# Designing an antibody Fv against the viral A-type inclusion protein of Emticicia

The target was the viral A-type inclusion protein from Emticicia: MKALLYILLAVITFSCANKYAEEAAKLKTETFKLHDEIMPVSMELETYRNKVMKKAETMDSTAKNQALEISKQLDQAYTDMEAWMPKLGDAADMKDGQEKVTALTELKAEGNKLKQKTIDARKKAEDFLK

The starting Fv, numbered sequentially along each chain, was: VH: QVQLQESGPGLVKPSETLSLTCTVSGFSVEYHYLHWVRQAPGKGLEWLGVIVIGGSTFYNTPFTSRLTISVDTSKNQFSLKLSSVTAADTAVYYCARAYISYLDHWGQGTLVTVSS VL: EIVLTQSPDFQSVTPKEKVTITCRASQSVGSRLHWYQQKPDQSPKLLIKHATELESGIPSRFSGSGSGTDFTLTINSLEAEDAATYYCQQATLFLMTFGQGTKLEIK

Every structure described here, like every gain, loss or lack of change in binding, was computed rather than measured.

## The VH loops on the target helices

The first variant combined VH S28E and Y31F, and the prediction was greatly reduced binding. In the starting design, the initial reference, VH Ser28 hydrogen-bonded to target Asp93 through both backbone and side chain. VH Tyr31 hydrogen-bonded to target Lys28 and lay against Phe32, Gly89 and Ala92. The variant could not be placed reliably, so the missing hydroxyl and a new carboxylate near Asp93 were only possible causes.

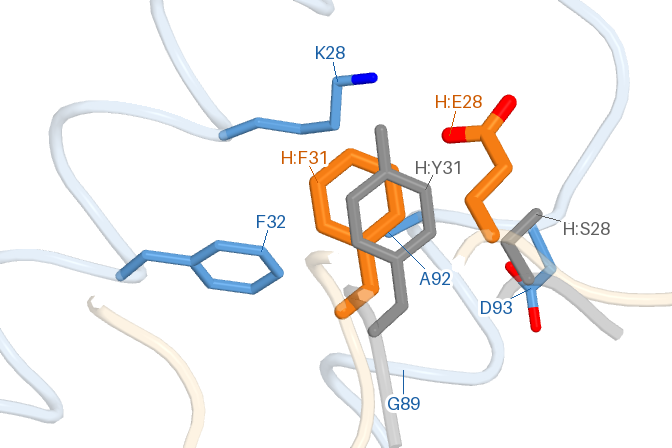
VH Y31F and S28E beside target Lys28, Phe32 and Asp93, with old side chains gray, new ones orange and target residues blue. The close-ups each come from a single predicted structure, whose polar contacts are dashed; only those that persist from model to model count as bonds in the text.

What VH F58N with I100M produced was weaker predicted binding. VH Phe58 had rested on target Met43, which the smaller, polar asparagine only grazed. VH Ile100 had touched target Glu82, Met85 and Pro86, whereas methionine met Glu82 and Ala83. Losing the aromatic contact may have mattered, but the edits were not separated.

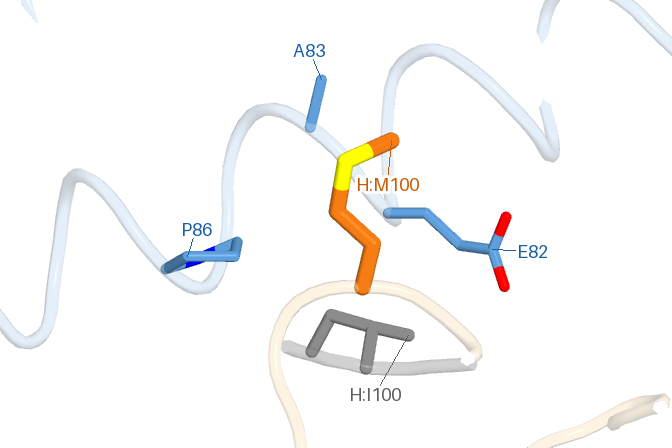
VH I100M near target Glu82, Ala83 and Pro86, with the old binder laid onto the new pose.

## VL position 32 and target Tyr78

Taken on its own, VL R32E appeared to disfavor modelled binding strongly. The arginine had leaned on target Tyr78, although close to the like charge of Arg49. Glutamate lost that packing and sat near target Glu82, so reversing the charge probably introduced a more costly repulsion.

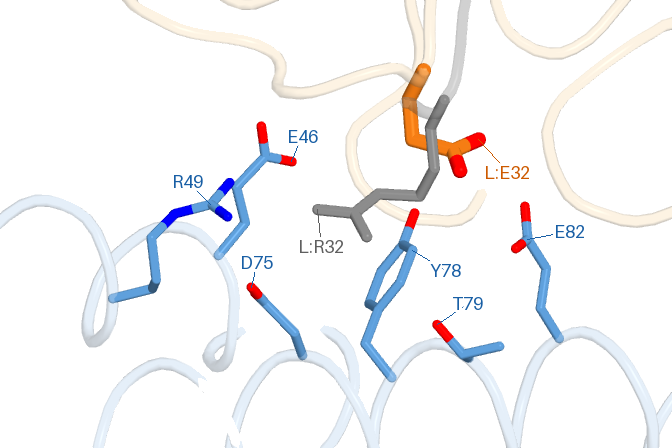
VL R32E among target Arg49, Tyr78 and Glu82.

With VH F58L and VL R32Y, engagement with the target was predicted to fade. VL Tyr32 kept the contact with target Tyr78 and hydrogen-bonded to Asp75, but VH Leu58 no longer held Met43. Among other shifts, hydrogen bonds from VH His32 to target Asp93 and from the VL Leu93 backbone to Tyr78 disappeared. The new bonds apparently did not repay the losses.

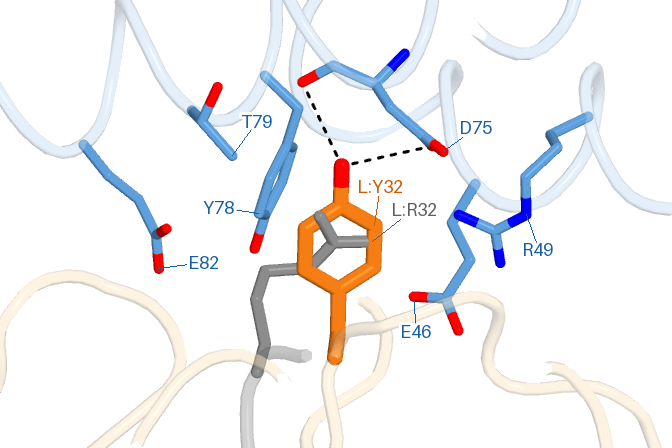
VL R32Y beside target Asp75, Tyr78 and Glu82.

Next came VL R32K, with a predicted reduction in binding. Lysine retained the charge and the contact with target Tyr78, and also touched Glu82, but VL His50 lost its hydrogen bond to Glu82. Positive charge alone therefore seemed insufficient, and arginine's reach or flat guanidinium group may have mattered.

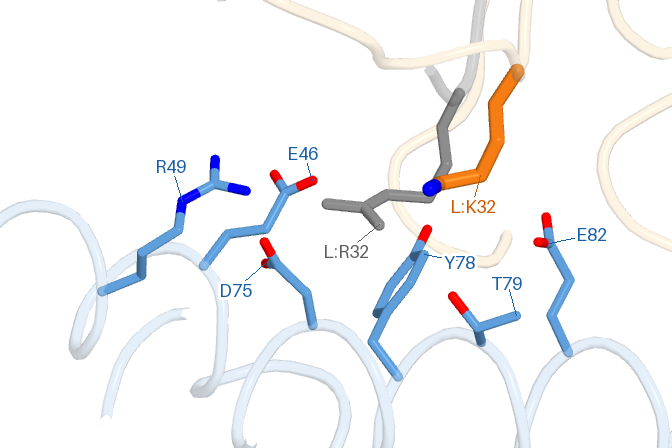
VL R32K beside target Tyr78 and Glu82.

## CDR-H1 and CDR-H3 along target residues 82 to 93

What VH H32Y produced was essentially unaltered predicted binding. Both rings lay on target Gly89, and tyrosine exchanged histidine's hydrogen bond to Asp93 for one to Asp90. This looked like an even trade, and the starting design remained the reference.

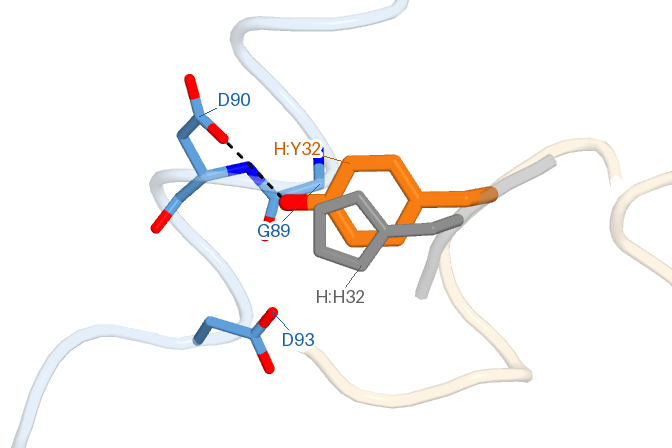
VH H32Y near target Gly89, Asp90 and Asp93.

Taken together, VH Y31D and I100R appeared to disfavor computed binding heavily. No dependable arrangement of the complex emerged. Aspartate removed the ring that had covered target Lys28 and Phe32, while arginine replaced a hydrophobic group beside Met85 and Pro86. Either could have been responsible.

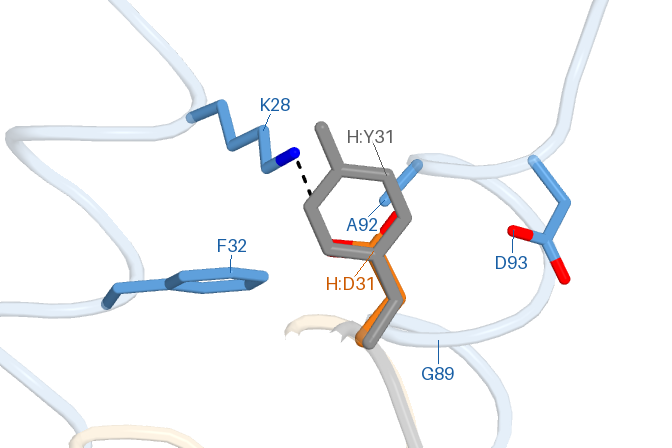
VH Y31D with target Lys28, Phe32, Gly89 and Ala92.

The VH I100E variant's engagement with the target was predicted to intensify, and it became the reference. Glutamate touched target Glu82 and Ala83, giving up isoleucine's contacts with Met85 and Pro86. VL Thr92 gained packing against target Glu46, while VH Ser101 and VL His50 lost their hydrogen bonds to Glu82. These contacts did not explain the gain, especially as methionine had made much the same ones.

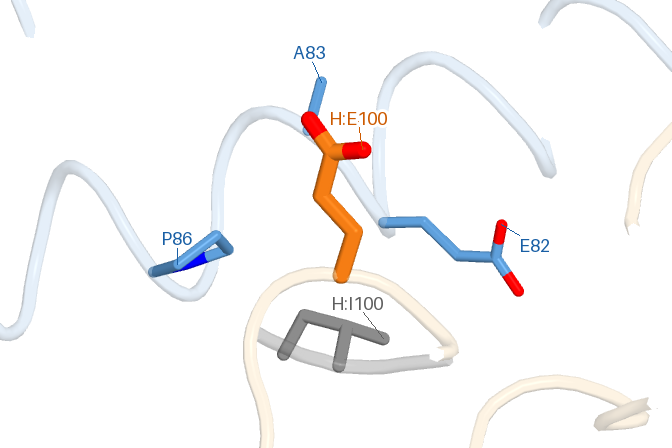
VH I100E near target Glu82, Ala83 and Pro86, with the old binder superposed on the new pose.

## CDR-L3 and the VH loops

For VH H32L with VL T92Y, the prediction was sharply reduced binding. VL Thr92 had engaged target Glu46, and tyrosine reached further, hydrogen-bonding to the backbone of Ser42, Leu45 and Glu46. However, VH Leu32 lost histidine's hold on target Gly89 and Asp93, VH Ser28 lost a hydrogen bond to Asp93, and VL Arg32 lost a salt bridge to Asp75. The added contacts seemed to come at the expense of more useful ones.

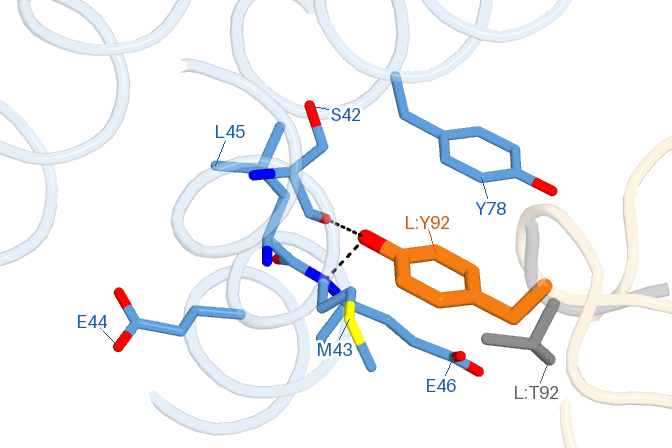
VL T92Y among target Ser42, Leu45, Glu46 and Tyr78.

What VH Y31D and S101R with VL A91M produced was far weaker predicted binding. VH Ser101 and VL Ala91 had only brushed the target around Glu82, and the variant's placement was too uncertain to interpret. Crowding by longer side chains was plausible, as was the cost of again removing the VH Tyr31 ring.

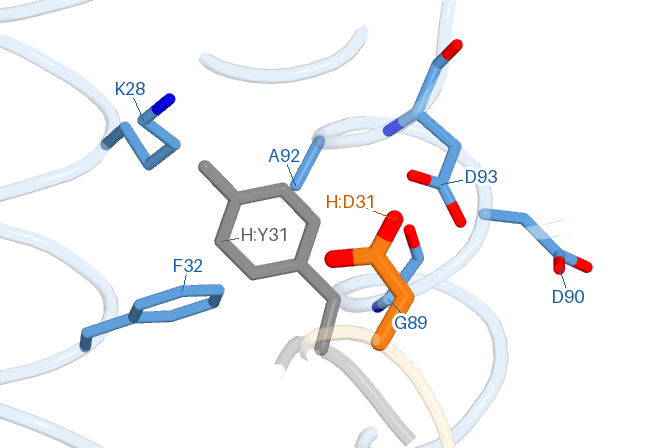
VH Y31D near target Lys28, Phe32 and Ala92, with the variant laid onto the earlier design's pose.

## CDR-H2 and the surrounding charged contacts

As a group, VH I53H and Y99R with VL G30I appeared to favor modelled binding, and all three entered the reference. VH Ile53 had touched target His35, whereas histidine lay against Phe32 and hydrogen-bonded to Asp36. VH Arg99 kept tyrosine's contact with target Pro86 and added a salt bridge to Asp90. VL Ile30 reached target Arg49 and Asp75, where glycine had made no lasting contact. Each change was chemically plausible, but none could be credited alone.

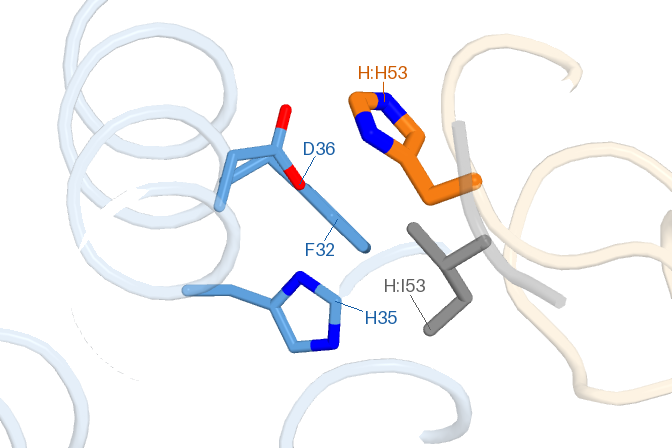
VH I53H beside target Phe32, His35 and Asp36.

With VH Y31F, H32Y and E100D, predicted engagement fell steeply. VH Phe31 kept much of tyrosine's packing but lost target Gly89 and the hydrogen bond to Lys28. VH Tyr32 bonded to target Asp90 as well as Asp93, and VH Asp100 touched Pro86 in place of Ala83. Since H32Y had earlier been neutral, suspicion fell on the other edits or on the combination.

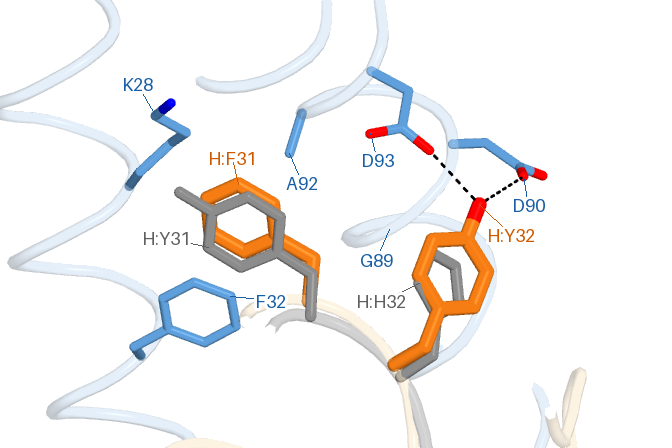
VH Y31F and H32Y with target Lys28, Phe32, Asp90 and Asp93.

Pairing the reversion VH H53I with VL T92S gave a prediction of little change, and the reference was kept. VH Ile53 traded the hydrogen bond to target Asp36 for contact with His35. VL Ser92 preserved the hydrogen bond to target Glu46 without threonine's packing. Both positions seemed tolerant of these swaps, unless opposing effects cancelled.

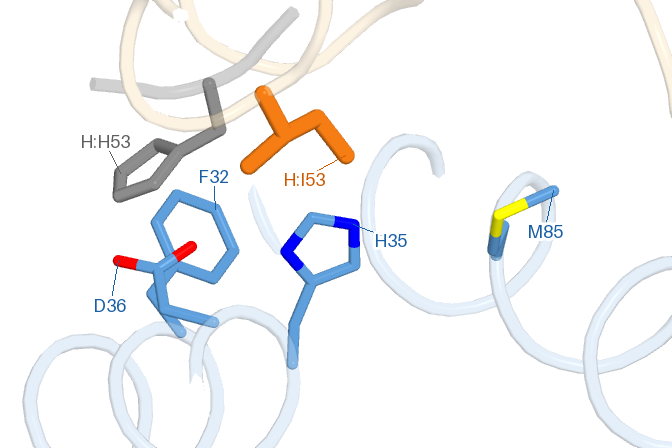
VH H53I near target Phe32, His35 and Asp36.

What VH Y31F and V52L with VL I30E produced was weaker computed binding. VH Leu52 touched target Met39 just as valine had, while VH Phe31 again lacked the Lys28 hydrogen bond and the Gly89 contact. VL Glu30 lost target Arg49 and brought a negative charge beside Asp75. That repulsion and the missing hydroxyl were the likelier causes.

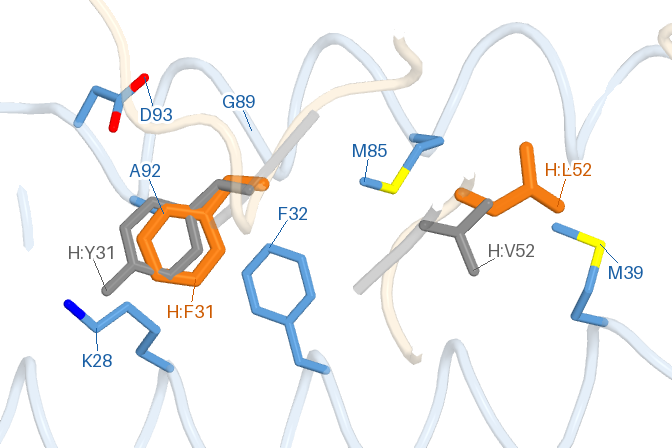
VH Y31F and V52L with target Lys28, Phe32, Met39 and Gly89.

## Around target Glu82

Taken as a pair, VH A98L and E100D appeared to favor predicted binding, and both were carried forward. VH Leu98 just reached target Met85, where alanine had made no stable contact. VH Asp100 stayed against target Glu82 and Ala83 despite the like charge of Glu82. Elsewhere, VH His32 gained contact with target Asp90, VH Tyr33 with Met39 and VL Gln27 with Glu46, while other contacts lapsed. The benefit may thus have been indirect.

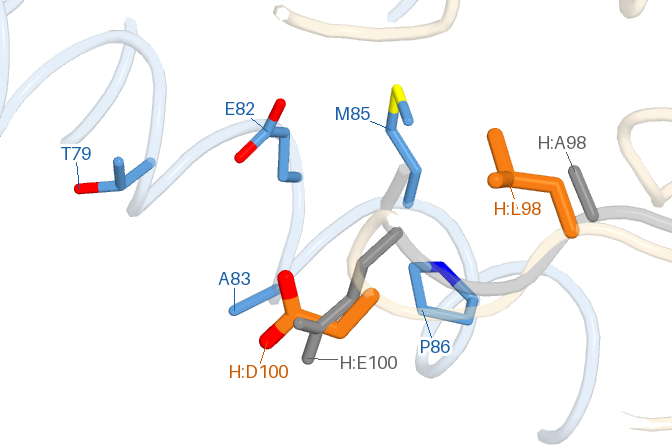
VH E100D and A98L beside target Glu82, Ala83 and Met85.

The VL R32Y variant's engagement with the target was expected to weaken, and the edit was not kept. In this reference, VL Arg32 lay against target Thr79 and Glu82 and formed a salt bridge with the latter. Tyrosine preserved the packing but could not supply the charge pairing, which probably contributed to the loss.

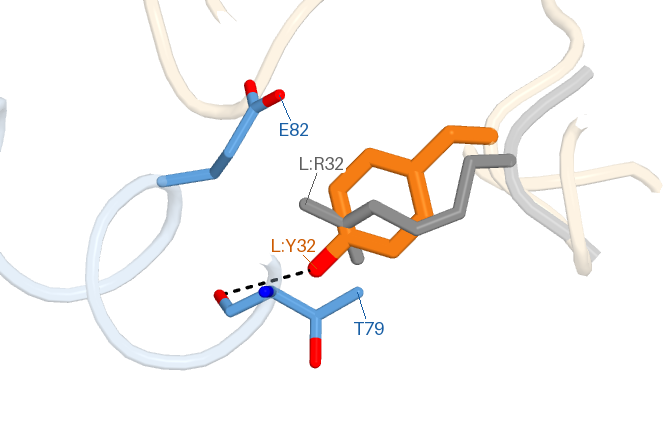
VL R32Y beside target Thr79 and Glu82.

## The interface as a whole

The best design carried VH I53H, A98L, Y99R and I100D with VL G30I, and was predicted to bind far better than the start, in a confidently modelled complex: VH: QVQLQESGPGLVKPSETLSLTCTVSGFSVEYHYLHWVRQAPGKGLEWLGVIVHGGSTFYNTPFTSRLTISVDTSKNQFSLKLSSVTAADTAVYYCARLRDSYLDHWGQGTLVTVSS VL: EIVLTQSPDFQSVTPKEKVTITCRASQSVISRLHWYQQKPDQSPKLLIKHATELESGIPSRFSGSGSGTDFTLTINSLEAEDAATYYCQQATLFLMTFGQGTKLEIK

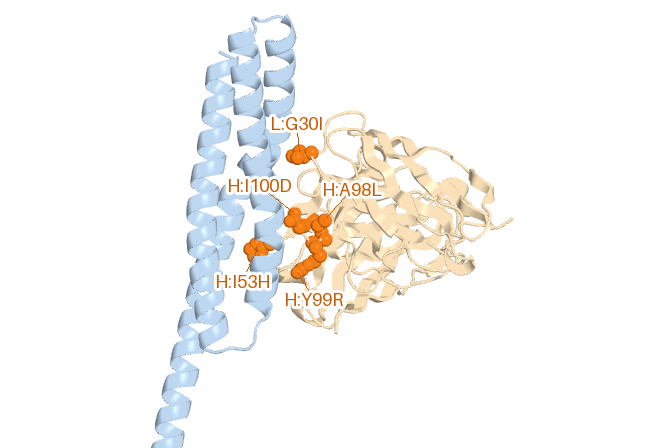
The final complex, with the target pale blue, the binder pale orange and side chains that differ from the start as orange spheres.

The predictions favored an aromatic, hydrogen-bonding CDR-H1, with VH Tyr31 on target Lys28 and Phe32, and histidine or tyrosine at VH 32 over Gly89. VH Ser28 and Tyr33 added bonds to target Asp93 and His35. Hydrophobic VH Phe58, VL Leu93 and VL Phe94 covered the target's Met39 and Met43 patch, while VL Arg32 and VH Arg99 paired with target Glu82 and Asp90.

The favored designs also had an acidic residue at VH 100, for unclear reasons, and a small hydroxyl-bearing one at VL 92. VH 53 seemed to accept histidine or isoleucine, and VH Leu98 and VL Ile30 were supported only as parts of combinations.

The predictions argued most directly against replacing VL Arg32, even with lysine. With less certainty, because these edits never came alone, they also discouraged altering VH Tyr31, shrinking VH Phe58, enlarging VL Thr92 and placing an acid at VL 30 beside target Asp75.